# An antibody Fv against a colicin transporter

The starting design is an antibody Fv whose heavy and light chains share a largely helical site on a colicin transporter.

Target, possibly a single domain of the protein: MFLWISGFLKGDVEDDSLKYELTVRPQFEALVMGCLGWKSLDESADGEWLLTDEQVQQIAIALNERLPTELDLFIGVRE

Starting design: VH: QVQLQQPGAELVKPGASVKLSCKASGYTFTNGLMHWVKQRPGHGLEWIGEILPLLDLTNYNEKIQKKATLTADKSSSTAFMQLSSLTSEDSAVYYCARVFDTTVKEVWGAGTTVTVSS VL: DILLTQSPAILSVSPGERVSFSCRASQSVDKYLHWYQQRTNGSPRLLIKYADELQSGIPSRFSGSGSGTDFTLSINSVESEDIANYYCQQNYMVPVTFGSGTKLEIK

Here is the predicted structure of the unmutated complex.
Amino acid sequence: MFLWISGFLKGDVEDDSLKYELTVRPQFEALVMGCLGWKSLDESADGEWLLTDEQVQQIAIALNERLPTELDLFIGVRE
Amino acid sequence: QVQLQQPGAELVKPGASVKLSCKASGYTFTNGLMHWVKQRPGHGLEWIGEILPLLDLTNYNEKIQKKATLTADKSSSTAFMQLSSLTSEDSAVYYCARVFDTTVKEVWGAGTTVTVSS
Amino acid sequence: DILLTQSPAILSVSPGERVSFSCRASQSVDKYLHWYQQRTNGSPRLLIKYADELQSGIPSRFSGSGSGTDFTLSINSVESEDIANYYCQQNYMVPVTFGSGTKLEIK
Repeated sequence: MFLWISGFLKGDVEDDSLKYELTVRPQFEALVMGCLGWKSLDESADGEWLLTDEQVQQIAIALNERLPTELDLFIGVRE
Repeated sequence: QVQLQQPGAELVKPGASVKLSCKASGYTFTNGLMHWVKQRPGHGLEWIGEILPLLDLTNYNEKIQKKATLTADKSSSTAFMQLSSLTSEDSAVYYCARVFDTTVKEVWGAGTTVTVSS
Repeated sequence: DILLTQSPAILSVSPGERVSFSCRASQSVDKYLHWYQQRTNGSPRLLIKYADELQSGIPSRFSGSGSGTDFTLSINSVESEDIANYYCQQNYMVPVTFGSGTKLEIK
């Protein structure tokens, strides 16, 4: 199991294709969960969670990544 | 200029605790991931742990986690490492390092030499 | 923990020679392998990040290569200022680990 981030176009648009993805490396897993207030991956067991603007900024800092703020970004658990 | 300022030396007695400081300047302190690294003569470099001051989030090397506690003071832009229950094996140089990111080059402090002796 | 094995422990070369430093990881670290220089009484200095990205201010005679488990740092023409210990480091996962180092000597 690992964390991953997915990005989609904002708004009510027909294009629902994936525009961005990032797999969270093992090094950053605990830091990213800390940004979300999660204590374990089980807290994300179902579905994708829309990140707030604040969470996007904190996670970008924790990952040392530039995240595309023009998209709706979701975080979830994958196998 | 990104700079990390560490005191040069600390002399401490066995069994005591010491709190090492790392004062940052030249970048937004809260947004930088900071590492602490131990170097004993003849033993190379050992990662102690990391702190993200923005949220006080820490990760430790498990084999030394019981020895070190990492904290940060945002108002003074200073990271701290407290070492407890000191023994001669804790005599080393301790570095803080601001990990590189897309906007900041990696920078290391000059290190603090901790000497544990009676 | 990911063990980084550096070889040889000591490299002794003449000025102007090409030299290579080897680092092998006990498991794949992808490209998350970085090279550091540490001179006597100095702090570590980042030379190469992500296996092959030369840092600004580092002389172009330094280069890095590799991915996965096998990595190489090279100096294409060694200068006297290059006398130092060289360490590889992985940050693919915690704990972050360093190799044992290779000492470069100039004869």

Numbering runs sequentially along each chain rather than by an antibody scheme. Binder residues are marked heavy or light.

In CDR-H2, heavy Leu52, Leu54, Leu55 and Leu57 cover target Leu31, Gly34, Cys35, Gln58 and Ala62. Nearby, heavy Asn31 meets target Ile61, and CDR-H3 hydrogen-bonds through its backbone to target Asn64. Light Tyr32 and light residues 91 to 94 gather around target Arg25, Pro26 and Gln27.

All structures and binding effects here come from computation, not experiment. Each round alters the working design, the best so far, and is compared with it.

## Round 1: heavy Asp101His + light Asn91His

Heavy Asp101 rests against target Asn64, while light Asn91 hydrogen-bonds to target Arg25 and touches Gln27. With histidine at both positions, the variant scores far below the working design and has no reliable pose. The rings may fit these polar sites poorly, though either substitution could be responsible.

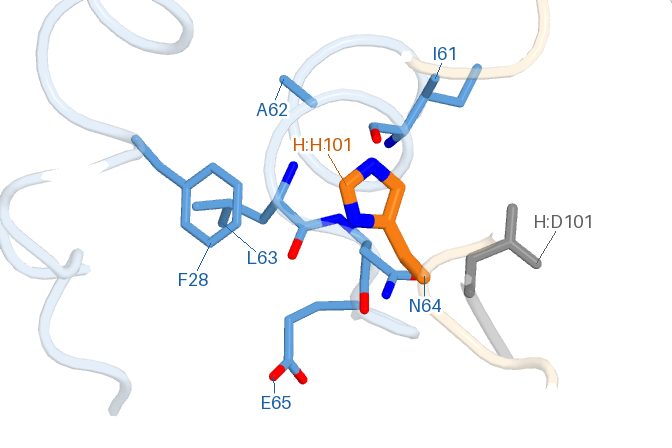
Heavy Asp101His, overlaid on the earlier pose near target Ile61 to Glu65, with the old side chain gray, the new one orange and the target blue. In every panel, a dashed line is a polar contact in that particular model; the text goes by what most predictions agree on, which may be fewer bonds.

## Round 2: light Tyr32Asn + light Tyr92Asp

Light Tyr32 lies against target Arg25. Light Tyr92 covers target Pro26 and shares a backbone hydrogen bond with Gln27. The pair scores below the working design, and its placement is uncertain. Small polar groups probably cannot replace the broad surfaces that aromatic rings offer to arginine and proline.

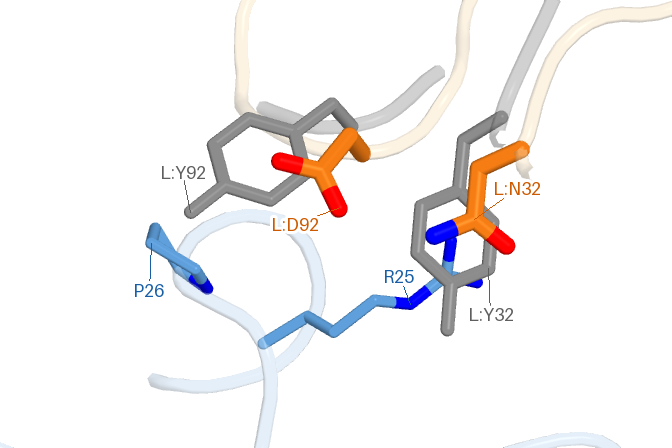
Light Tyr32Asn and Tyr92Asp beside target Arg25 and Pro26.

## Round 3: heavy Asn31Leu

Heavy Asn31, in CDR-H1, touches target Ile61. Leucine scores about level with the working design and is not kept. It also meets Ile61, but light Asn91 loses its packing on target Gln27, and light Tyr92 its backbone bond there. Any benefit from the nonpolar pairing may be offset by those losses.

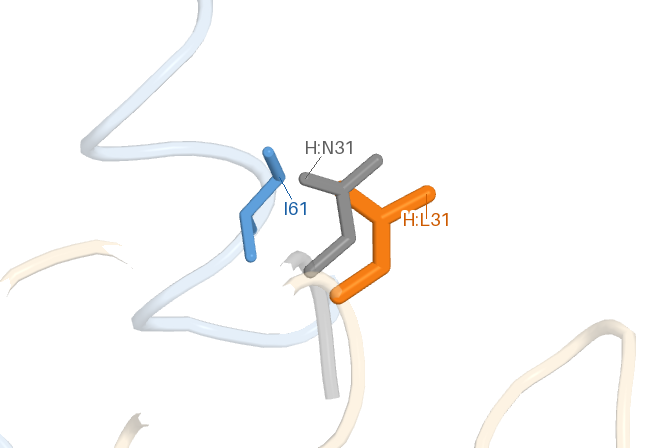
Heavy Asn31Leu next to target Ile61.

## Round 4: light Asn91Asp + light Tyr92Trp

These CDR-L3 neighbours span target Arg25 to Gln27, the asparagine hydrogen-bonding to the arginine and the tyrosine covering the proline. The variant scores above the working design and takes its place.

Light Asp91 keeps the backbone bond to Arg25 and forms a salt bridge with it. Light Trp92 packs against both Arg25 and Pro26 while preserving the backbone bond to Gln27. Elsewhere, heavy Leu33 reaches target Phe28 and heavy Glu50 hydrogen-bonds to Gln27, although heavy Asn31 eases away from Ile61. A complementary charge and a wider ring plausibly suit the arginine, but their shares of the gain cannot be separated.

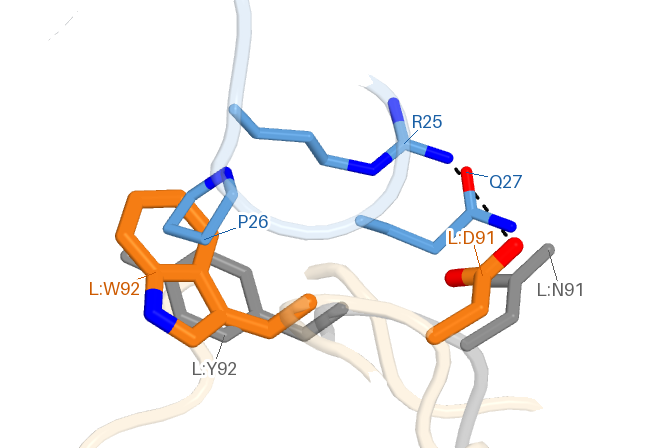
Light Asn91Asp and Tyr92Trp with target Arg25, Pro26 and Gln27.

## Round 5: light Val94Leu

Light Val94 sits against target Gln27. Lengthening it to leucine leaves the score essentially unchanged, so valine stays. Leucine makes the same contact, while the heavy Leu33 contact with Phe28 and the heavy Glu50 bond to Gln27 disappear. The position seems to accept either aliphatic side chain.

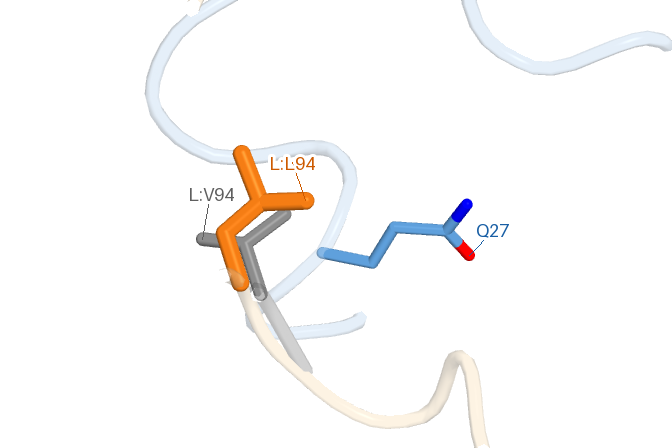
Light Val94Leu beside target Gln27.

## Round 6: heavy Glu50Asp

Heavy Glu50, in CDR-H2, hydrogen-bonds to target Gln27. Aspartate, with the same charge and one carbon fewer, scores below the working design. It only grazes Gln27, which suggests that reach matters. The missing bond may not be the whole explanation, since it also vanishes in round 5 without an evident penalty.

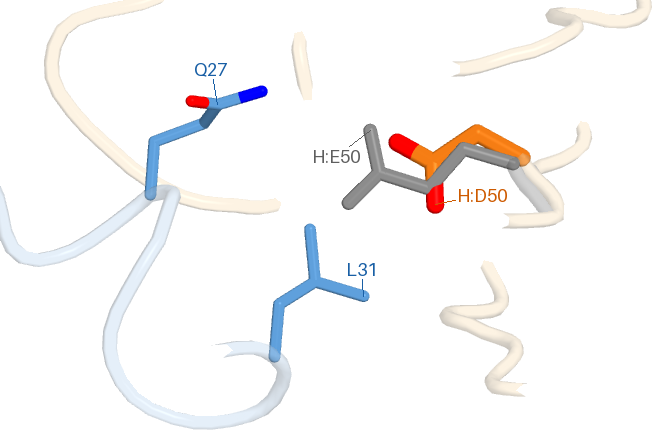
Heavy Glu50Asp near target Gln27 and Leu31.

## Round 7: heavy Leu33Phe

Heavy Leu33, in CDR-H1, nestles against target Phe28 and Leu31. Phenylalanine scores far below the working design, and no dependable pose emerges. Both side chains are hydrophobic, so shape is the likely difficulty: a rigid ring may not fit where the branched leucine does.

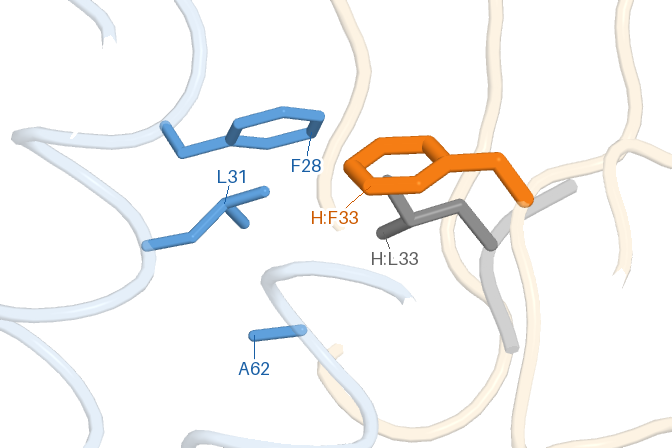
Heavy Leu33Phe among target Phe28, Leu31 and Ala62.

## Round 8: heavy Leu52Trp + light Met93Lys

Heavy Leu52 contacts target Ala62, and light Met93 lies on target Pro26. Together the substitutions score far below the working design, leaving the binding arrangement unresolved. Tryptophan may crowd the helical surface, or lysine may bring an unwelcome positive charge near Arg25.

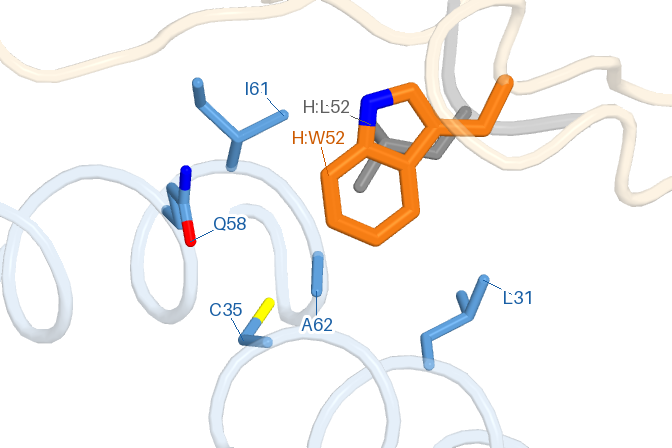
Heavy Leu52Trp with target Leu31, Cys35, Gln58, Ile61 and Ala62.

## Round 9: heavy Val99Leu

Heavy Val99, in CDR-H3, only brushes target Asn64. The leucine variant scores on a par with the working design and is set aside. Leucine finds no lasting target contact. Heavy Thr102 gains a hydrogen bond to Asn64, while the links from heavy Leu33 to Phe28 and heavy Glu50 to Gln27 drop out. These shifts may roughly cancel.

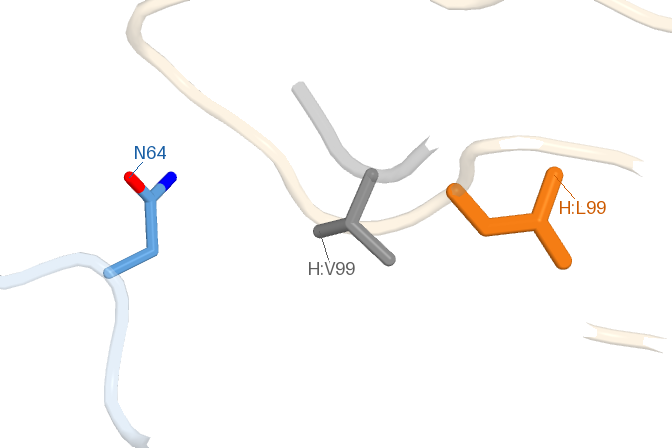
Heavy Val99Leu near target Asn64.

## Round 10: heavy Gly32Thr + light Tyr32Thr

Heavy Gly32 makes glancing contact with target Ile61, and light Tyr32 flanks target Arg25. Threonine at both sites scores below the working design, with no trustworthy pose. As in round 2, losing the tyrosine ring is a plausible cause, but a branched residue in place of glycine could also strain CDR-H1.

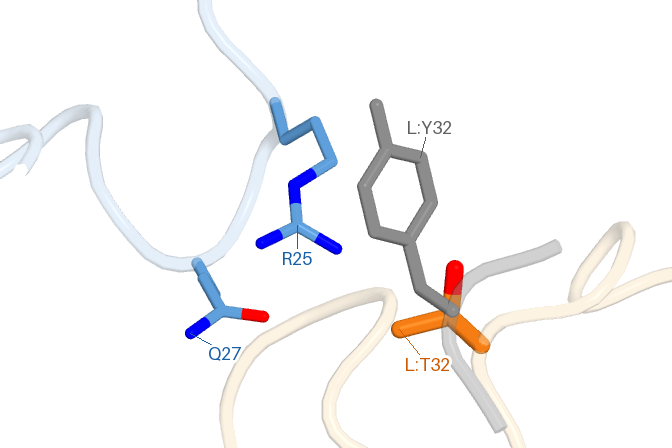
Light Tyr32Thr beside target Arg25 and Gln27.

## Round 11: heavy Phe100Ala + light Met93Ala

Heavy Phe100 engages target Asn64 through a backbone hydrogen bond, while light Met93 packs against target Pro26. The double alanine variant scores above the working design and is carried forward.

Heavy Ala100 retains the bond, which needs no ring, and light Ala93 only skims Pro26 and Gln27. No added contact explains the gain. Removing bulk at one or both positions may let the loops settle more easily.

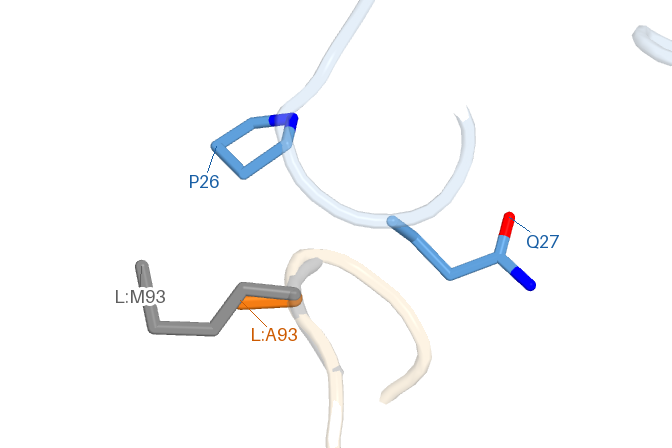
Light Met93Ala next to target Pro26 and Gln27.

## Round 12: light Val96Leu

Light Val96, in CDR-L3, has no consistent contact with the target. Leucine scores above the working design and is adopted. The longer side chain now packs against target Gln27, probably filling space that valine leaves open. Because it is made alone, this substitution can be credited with the predicted gain.

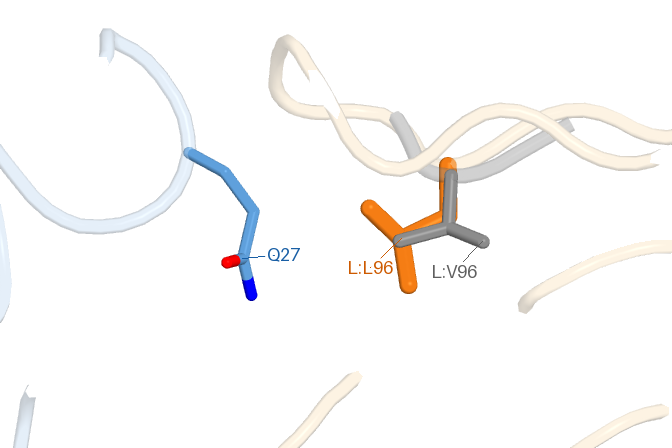
Light Val96Leu with target Gln27.

## Round 13: heavy Glu50Asp + heavy Leu55Val

Heavy Glu50 bonds to target Gln27, and heavy Leu55 bridges target Cys35 and Gln58. Shortening both gives a variant that scores below the working design. Aspartate has no stable target contact, and valine keeps Gln58 but loses Cys35. Lost reach is the likely reason, though Glu50Asp is unfavorable by itself in round 6, so the cost of valine is unknown.

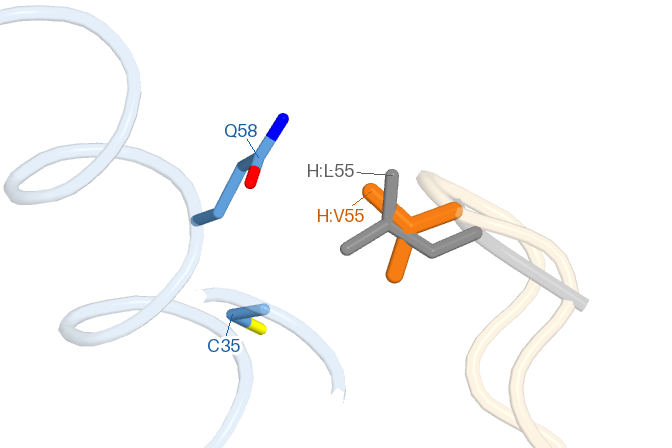
Heavy Leu55Val near target Cys35 and Gln58.

## Round 14: heavy Asn31Asp + light Val94Leu

Heavy Asn31 now lies at the fringe of target Ile61, and light Val94 still meets target Gln27. The pair scores about the same as the working design, which stays as it is. Both replacements reproduce the old contacts. Together with rounds 3 and 5, this suggests that both positions are fairly tolerant.

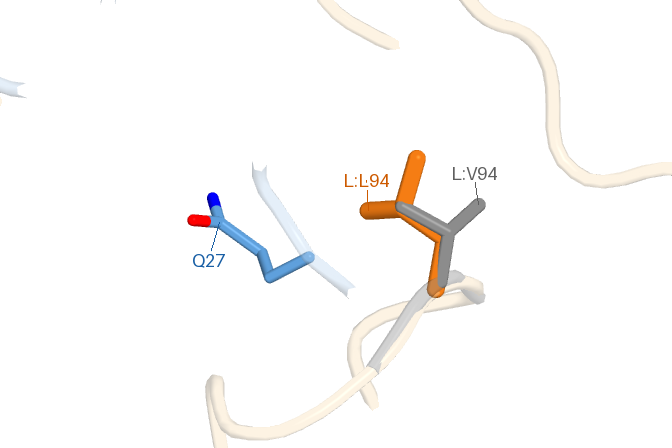
Light Val94Leu alongside target Gln27.

## Round 15: heavy Leu33Phe + light Ala93Gly

Heavy Leu33 rests on target Leu31, while light Ala93 lightly touches target Pro26 and Gln27. This combination scores far below the working design and cannot be placed with confidence. Phenylalanine alone has a similar effect in round 7, so a poorly fitting ring could account for the result without any contribution from glycine.

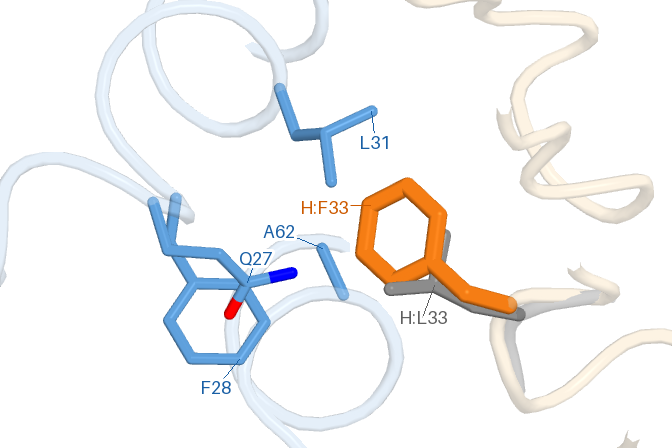
Heavy Leu33Phe, overlaid on the earlier pose, near target Gln27, Phe28, Leu31 and Ala62.

## Round 16: heavy Leu54Tyr + light Ala93Gly

Heavy Leu54 lies across target Gln58 and Ile61, and light Ala93 remains at the edge of Pro26 and Gln27. The variant scores far below the working design. Yet both new residues keep their partners, and heavy Leu52 adds contact with Ile61, so the contacts do not explain the drop. Tyrosine might fit awkwardly, or glycine might loosen CDR-L3.

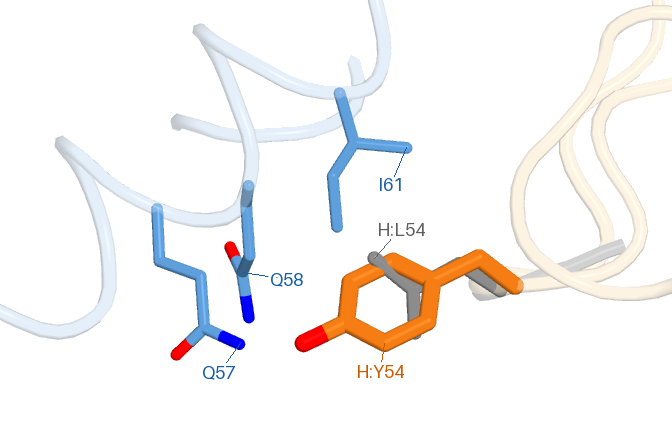
Heavy Leu54Tyr beside target Gln57, Gln58 and Ile61.

## Round 17: heavy Ala100Leu + light Tyr32Asp

Heavy Ala100 holds the backbone bond to target Asn64, and light Tyr32 packs against target Arg25. Changing both yields a variant that scores far below the working design.

Light Asp32 forms a salt bridge with Arg25, but light Asp91 loses its own bridge and backbone bond there and shifts to Gln27. Light Trp92 loses the arginine too, and heavy Leu100 merely grazes Asn64. The new acid may compete for Arg25, trading a network for one pairing, although the lost heavy-chain bond could also contribute.

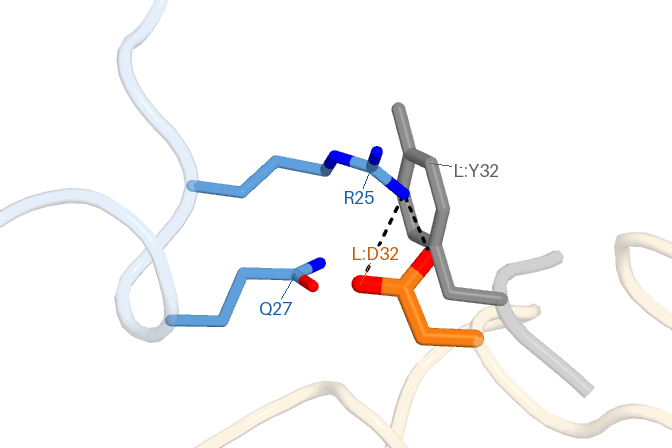
Light Tyr32Asp with target Arg25 and Gln27.

## What this target asks of a binder

The best design is the working design from round 12, carrying heavy Phe100Ala + light Asn91Asp + light Tyr92Trp + light Met93Ala + light Val96Leu. It scores far above the starting design, and its predicted interface is moderately confident.

Final design: VH: QVQLQQPGAELVKPGASVKLSCKASGYTFTNGLMHWVKQRPGHGLEWIGEILPLLDLTNYNEKIQKKATLTADKSSSTAFMQLSSLTSEDSAVYYCARVADTTVKEVWGAGTTVTVSS VL: DILLTQSPAILSVSPGERVSFSCRASQSVDKYLHWYQQRTNGSPRLLIKYADELQSGIPSRFSGSGSGTDFTLSINSVESEDIANYYCQQDWAVPLTFGSGTKLEIK

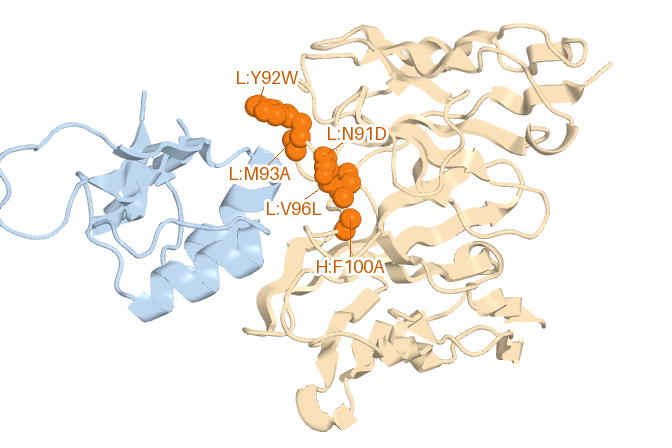
The whole final complex, with the target pale blue, the binder pale orange and the side chains that differ from the start as orange spheres.

Around target Arg25 and Pro26, the predictions favor one acid framed by aromatic rings: light Asp91 with light Tyr32 and Trp92. At target Gln27 they favor side chains long enough to reach it, heavy Glu50 for a hydrogen bond and light Leu96 for packing, with valine or leucine at light 94.

On the helical surface formed by target Leu31, Gly34, Cys35, Gln58, Ile61 and Ala62, the preferred design keeps leucines at heavy 33, 52, 54, 55 and 57, the last of them never varied. Target Asn64 is met by the backbone at heavy 100. Alanine suffices there and at light 93, while heavy 31 and 99 appear permissive.

The predictions argue most directly against phenylalanine at heavy 33 and aspartate at heavy 50. With less certainty, because the substitutions come in pairs, they also discourage large rings at heavy 52 and 54, glycine or lysine at light 93, and giving up light Tyr32, even for a new salt bridge.